Designing a nanobody against the UPF0235 protein CMN55_05465

The starting design is a nanobody that lies against a set of strands and neighbouring loops on the UPF0235 protein CMN55_05465 from Sneathiella. Every structure and binding change described here is a computer prediction, with no experimental observation behind it.

Target sequence: MTLPVRRGAAGAFLDIRLTPGAAQNRIEEIFMDGDGRVRLKVKVTAIPEKGKANEALVKLLAKSLKCGKGRIEVAAGKLDRNKTVLVLGDPAETEIDIKKWLETV

Starting nanobody: QVQLVETGGGLVQAGGSLRLSCAASGSTFSLYSFGWFRQAPGKEREFVATISGSEGRTYYADSVKGRFTISRDNGKNMVYLQMHSLKPEDTAIYYCAAWPVDLESPEEVKFYWGQGTQVTVSS

Computed backbone of the complex, before any changes:
């Protein structure tokens, strides 16, 4: 199964489907979206207003990856439930680390 | 499209300090995150420090934490890397990079790179 992670120039990209306003904060399963892209489903309790859901996403990912929030940016999809997240670091190491992390979630 | 020009590199003795500058032009500066990366001879390019465009949040590689400080001046469209307590292992070509953040729709994120500036730390 294709993983929702790909190497970038300054780290790795992680493709996310974000569901705001959920009952709990959770990192869920990998799925194939209707557009043929593979995404990681993530739920946050924060409402989809004034960037609150995006901040909650960054916080949840940072906690799960055990890193500072400054390592993680929502690079694209600011107003869309489909997000491109950039995880900063050495590209090859970061891609490998995220692939391993995806096995644990 | 963003154009980046690094300056401030040079030769410095171990324990010394340097300040690198990155001048950004060609786009709205506040819509970008910036970072410094470096590449030593025979090694892959590695992450050094970043500063976000939206909140000014910073992130540092463990190897430079406490010694290097990234900052930005939105009024001058400048990004800086202040380096203290330099070590020979800091010897590298240092690159400034920019990428857009908080794009409204999913799209391919493009990185822009400067030509680099050489930092050489003698023992």
């Amino acid at each position: 199964m294709t993983l929702p992670v790909r190497r970038g120039a300054a780290g790795a990209f992680l493709d996310i489907r974000l569901t705001p306003g959920a009952a709990q904060n959770r990192i869920e399963e990998i799925f194939m979206d209707g557009d043929g892209r593979v995404r990681l489903k993530v739920k946050v309790t924060a409402i989809p207003e004034k960037g609150k859901a995006n901040e909650a996403l960054v916080k949840l990912l940072a906690k799960s990856l055990k890193c500072g929030k400054g390592r993680i940016e929502v690079a694209a999809g600011k107003l869309d439930r489909n997000k491109t997240v950039l995880v900063l670091g050495d590209p090859a190491e970061t891609e490998i680390d995220i692939k391993k992390w995806l096995e644990t979630v | 499209q963003v154009q980046l020009v690094e300056t401030g590199g040079g030769l410095v003795q171990a324990g010394g300090s340097l300040r690198l500058s990155c001048a950004a032009s060609g786009s709205t500066f506040s819509l970008y995150s910036f970072g410094w990366f470096r590449q030593a001879p025979g090694k892959e390019r590695e992450f050094v420090a970043t500063i976000s465009g939206s909140e000014g949040r910073t992130y540092y590689a463990d190897s430079v934490k406490g010694r290097f400080t990234i900052s930005r001046d939105n009024g001058k469209n400048m990004v800086y890397l202040q380096m203290h307590s330099l070590k020979p292992e800091d010897t590298a070509i240092y690159y400034c990079a920019a990428w857009p953040v908080d794009l409204e729709s999913p799209e391919e994120v493009k990185f822009y790179w400067g030509q680099g500036t050489q930092v050489t730390v003698s023992s």

Residues are numbered sequentially along each chain, without an antibody numbering scheme. The binder's S33 (CDR1) and W99 (CDR3) hydrogen-bond to target E73. In CDR3, L103 pairs its backbone with target A75, G77 and K78, while V109 and F111 cover target F13. CDR2 meets target K69 to R71 and L88, and framework residues rest on target A9, A10 and G89. This design is the first lead.

1. What does S to D at position 33, in CDR1, do? Computed binding goes down sharply. The serine hydrogen-bonds to target E73, whereas the mutant cannot be placed reliably. Aspartate probably brings an unwelcome negative charge beside that glutamate and cannot donate the same bond.

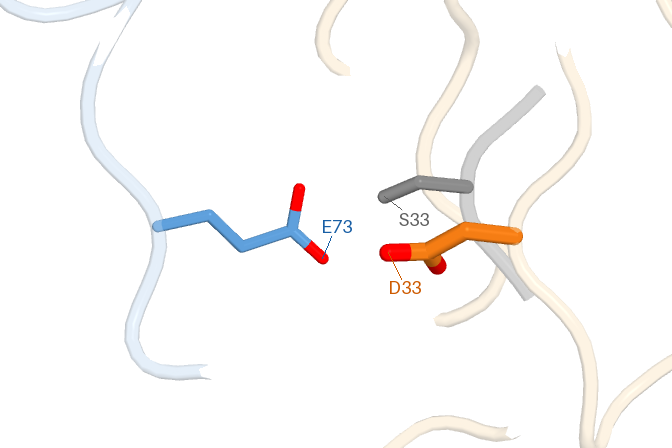
S to D at position 33 beside target E73, with the old side chain gray, the new one orange and target residues blue. Here and below, any dashes link polar atoms that lie close in one sampled model; a bond that most other predictions lack is treated as absent in the text.

2. How does CDR3 take E to M at position 104 with S to D at position 105? The design ranks far lower. The original residues only graze target G77 and A76, respectively. With no dependable model of the new complex, the contacts explain little, and neither mutation can be singled out.

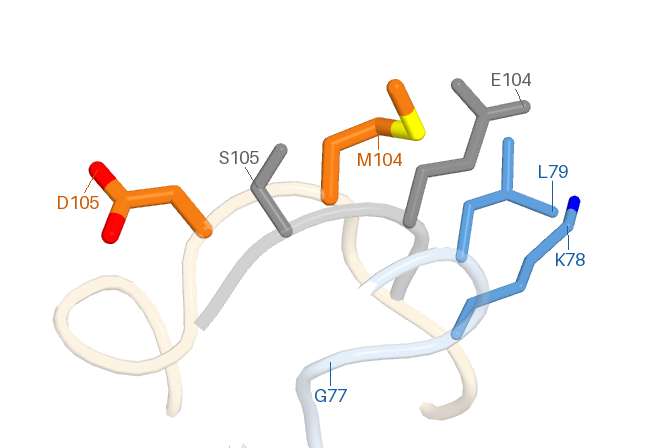
E to M at position 104 and S to D at position 105, with target G77, K78 and L79.

3. What about P to A at position 106, also in CDR3? It is predicted to weaken binding. The proline hardly meets target A76, and the mutant's placement is uncertain. The ring may matter mainly because it holds the loop in shape.

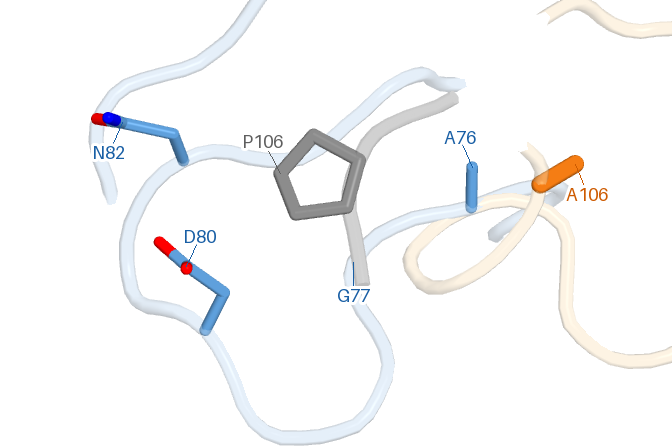
P to A at position 106, overlaid on the earlier pose, with target A76, G77, D80 and N82.

4. What follows from T to I at position 50, in CDR2, with E to D at position 104? Predicted affinity falls. T50 rests against target L88, and E104 skims target G77. Isoleucine might seem a good partner for leucine, but no trustworthy arrangement emerges to show which mutation costs binding.

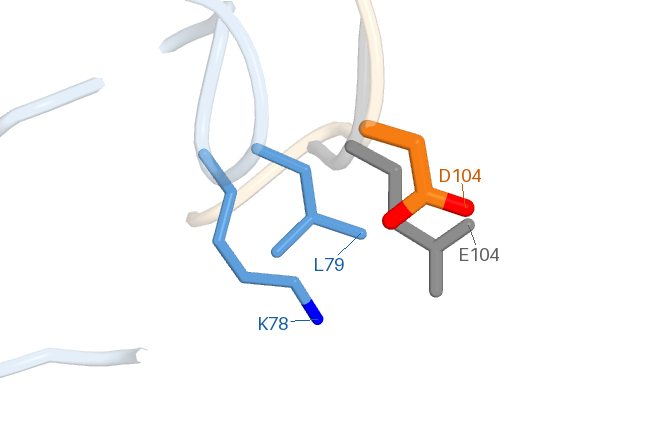
E to D at position 104, with target K78 and L79.

5. How does T to L at position 50 fare with D to L at position 102, in CDR3? The design is predicted to bind much worse. In the current lead, these positions lie against target L88 and K78, respectively. Either leucine could crowd its site, though the new complex is too uncertain to tell.

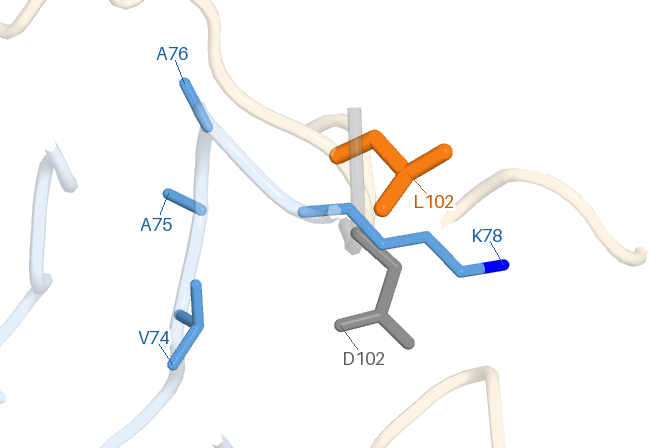
D to L at position 102, overlaid on the earlier pose, with target V74, A75, A76 and K78.

6. What happens with D to R at position 102 alone? Computed binding drops steeply. The aspartate sits against target K78, and the arginine design finds no reliable fit. A large side chain may lack room here, and a positive one could also repel the lysine.

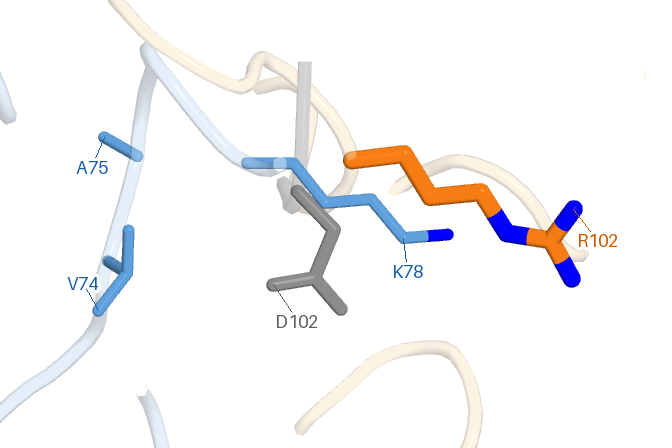
D to R at position 102, overlaid on the earlier pose, with target V74, A75 and K78.

7. And S to D at position 105 by itself? It ranks lower. The serine only brushes target A76, and the mutant's position is unresolved, so contacts offer no explanation. This mutation is costly alone and may account for part of the loss in design 2.

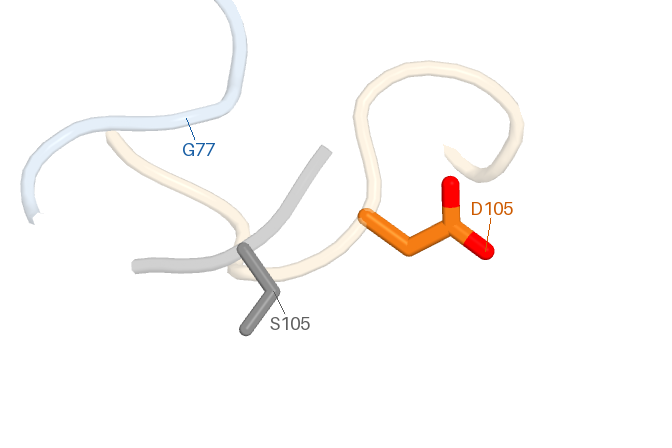
S to D at position 105, overlaid on the earlier pose, with target G77.

8. What is the effect of R to S at position 57, in CDR2? Predicted affinity is about the same, and the lead stays. The arginine forms a salt bridge with target E55 and leans on target K69 and G70, close to the lysine's positive charge. Serine keeps only a faint touch on G70. Lost attraction and relieved repulsion may roughly cancel.

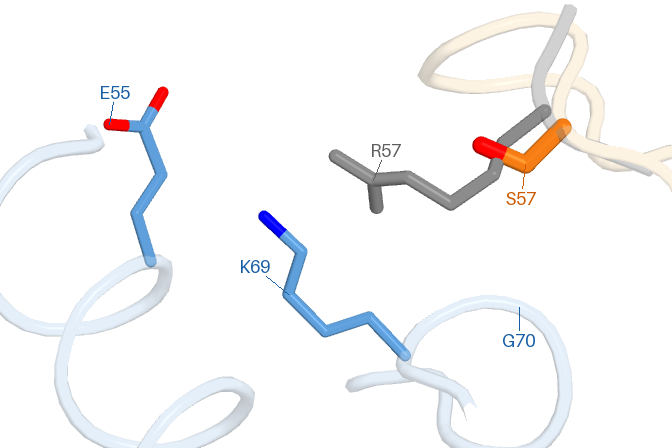
R to S at position 57, with target E55, K69 and G70.

9. How does CDR2 respond to E to P at position 55 with T to F at position 58? The design ranks about level and is not kept. Proline removes a like-charge pairing between binder E55 and target E55 but makes no lasting contact. Phenylalanine, like threonine, scarcely reaches target G70. Binder R57 gains a hydrogen bond to target K69's backbone, without evident benefit.

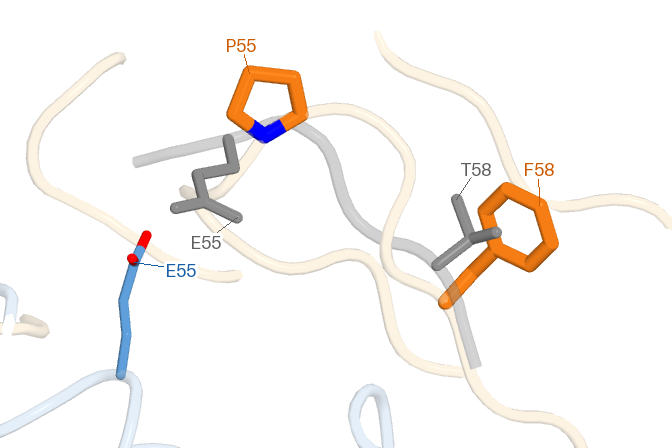
E to P at position 55 and T to F at position 58, with target E55.

10. What comes of L to F at position 103, in CDR3, with S to D at position 105? The pair is predicted to weaken binding greatly. L103 lies on target A76 and bonds to the surrounding backbone, while S105 is peripheral. The new complex is uncertain. Since the aspartate alone costs less, the bulky ring probably adds to the damage.

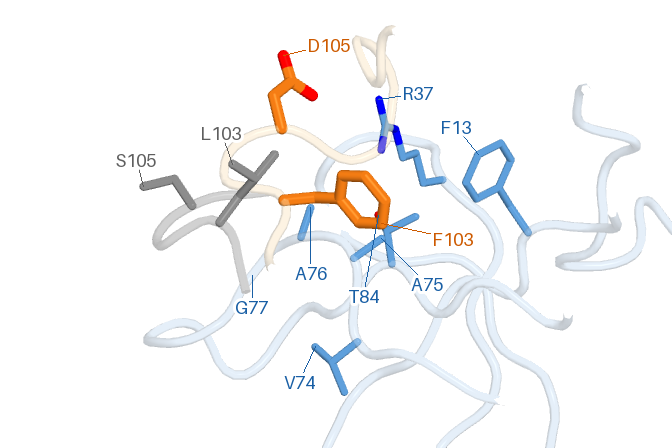
L to F at position 103 and S to D at position 105, overlaid on the earlier pose, with target F13, R37, V74 to G77 and T84.

11. What about S to Q at position 33 with F to L at position 111, in CDR3? Predicted affinity falls a long way. S33 bonds to target E73, and F111 covers target A9, A10 and F13. Glutamine may be too long, or leucine too small, but without a credible placement the two effects cannot be separated.

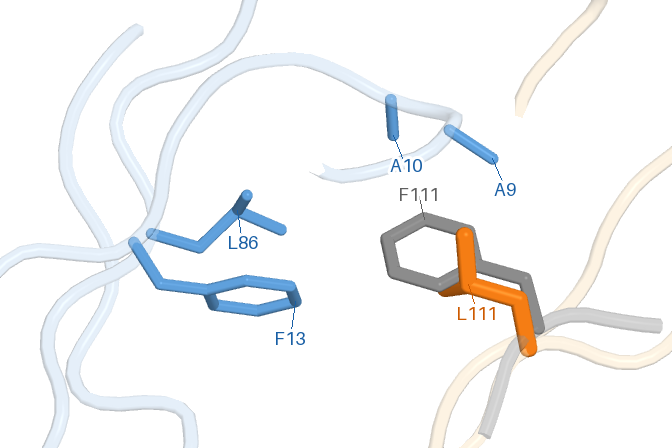
F to L at position 111, with target A9, A10, F13 and L86.

12. What does E to P at position 104 do? Computed binding goes up, and this design becomes the current lead. Where glutamate only skims target G77, proline nestles against target L79 and makes backbone hydrogen bonds with K78 and L79. Its ring likely fixes CDR3 in a shape that matches this target loop.

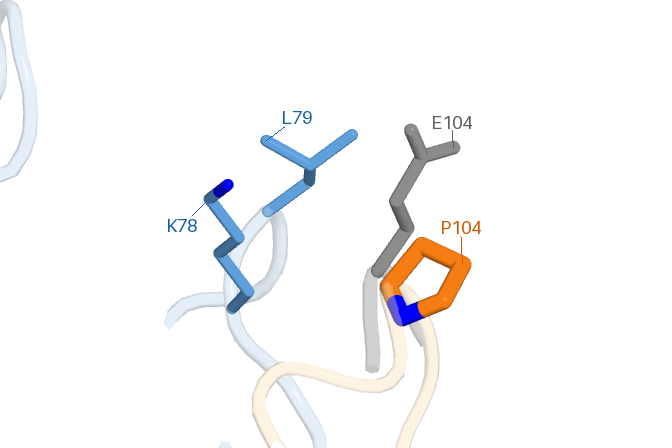
E to P at position 104, with target K78 and L79.

13. How does P to L at position 104 compare? It is predicted to bind worse, so proline stays. Leucine contacts target K78 and L79 but loses the backbone bonds to them. This suggests that backbone shape matters more here than a hydrophobic side chain alone.

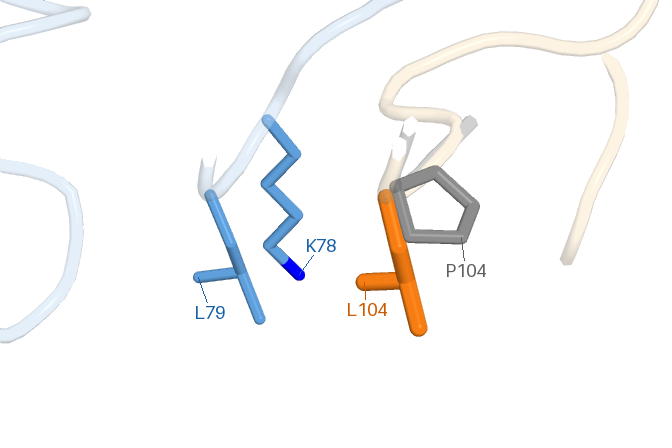
P to L at position 104, with target K78 and L79.

14. What happens with L to Q at position 103? The design ranks far lower. Glutamine keeps the backbone bond to target A75 but loses those to G77 and K78, along with the packing on A76. Binder D102 trades its backbone pairing with target V74 and A75 for bonds to the G77 and K78 backbone. Binder P104 loses its bond to K78, while P106 gains one to target R6. Leucine's nonpolar fit seems to keep the loop aligned.

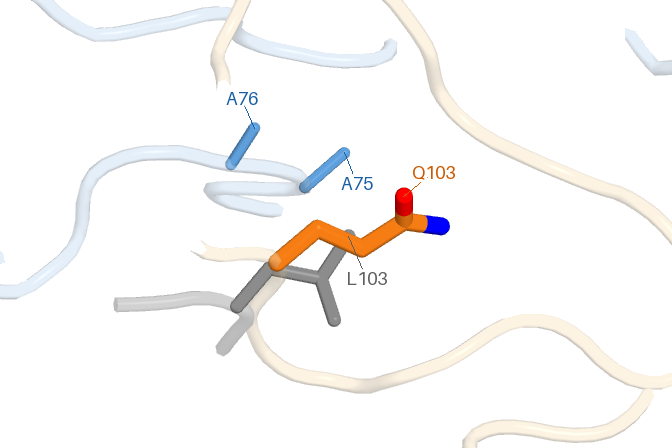
L to Q at position 103, with target A75 and A76.

15. How does CDR2 take S to Q at position 52 with R to L at position 57? The pair is predicted to strengthen binding, and both mutations enter the current lead. Serine hardly reaches target E73, but the longer glutamine lies against G70 and E73 and hydrogen-bonds to the backbone of K69, G70 and I72. Leucine keeps arginine's packing on target K69 and G70 without the charge repulsion, though binder Y59 loses its contact with G70. Either mutation could contribute.

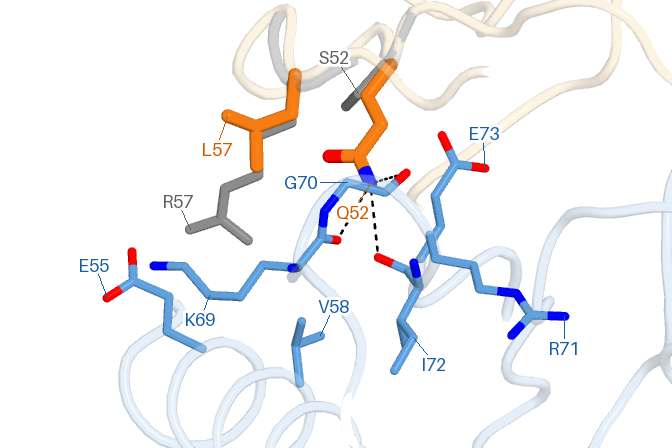
S to Q at position 52 and R to L at position 57, with target E55, V58 and K69 to E73.

16. What follows from P to E at position 100 with D to G at position 102, both in CDR3? Predicted affinity rises, and both are carried forward. Glutamate, like proline, only brushes target A75. Glycine gives up the packing on target K78 but keeps the backbone pairing with V74 and A75. The repulsive contact between binder E55 and target E55 also disappears. Glycine may ease the loop's fit, but the credit belongs to the pair.

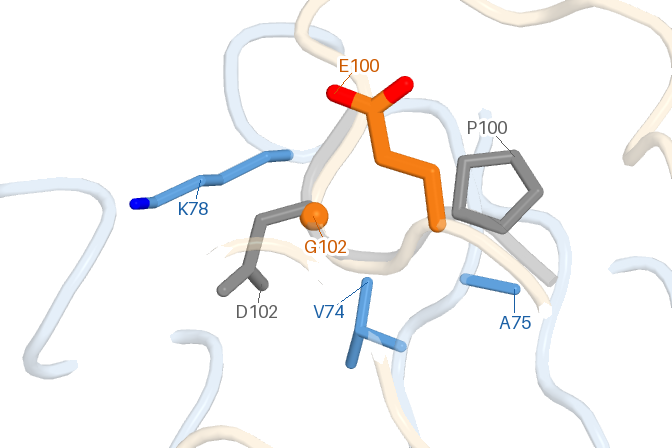
P to E at position 100 and D to G at position 102, with target V74, A75 and K78.

17. What is the effect of E to S at position 107, in CDR3? Computed binding is essentially unchanged, and the current lead stands. Glutamate grazes target A76, and serine grazes A76 and T84, so this position probably contributes little.

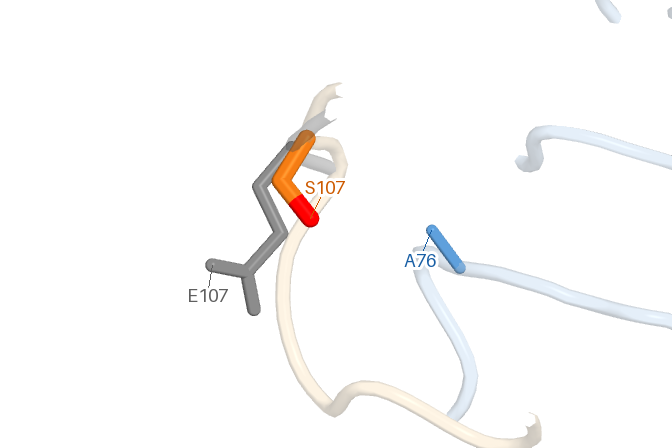
E to S at position 107, with target A76.

Design 16 is the best overall and ranks far higher than the start, with a confidently modelled interface. It carries Q52, L57, E100, G102 and P104.

Final nanobody: QVQLVETGGGLVQAGGSLRLSCAASGSTFSLYSFGWFRQAPGKEREFVATIQGSEGLTYYADSVKGRFTISRDNGKNMVYLQMHSLKPEDTAIYYCAAWEVGLPSPEEVKFYWGQGTQVTVSS

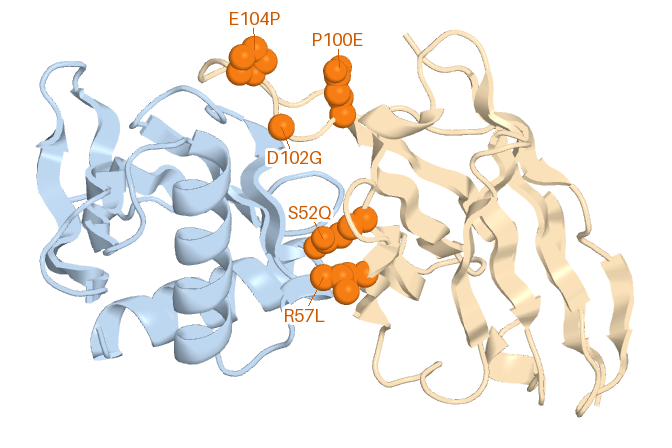
The whole final complex, with the target pale blue, the binder pale orange and side chains that differ from the start as orange spheres.

What does this target want from a binder? The predictions favor a CDR3 whose backbone, at positions 102 to 105, pairs with target V74 to L79. That means leucine at 103, serine at 105, proline at 104 and 106, and glycine at 102, the last tested only alongside E100. They also favor binder Q52 and L57 together, offering backbone hydrogen bonds and uncharged packing around target K69 to I72.

The best model retains hydrogen-bond donors for target E73 in S33 and W99, and nonpolar cover for the target's A9, A10, F13, L86 and L88 from F37, T50, W99, V109 and F111. The predictions argue against aspartate at binder positions 33 or 105, arginine at 102, glutamine at 103, and replacing proline with leucine at 104 or alanine at 106. Larger residues at 33, 50 and 103, and leucine at 102 or 111, are also suspect, though each appears only in paired mutations.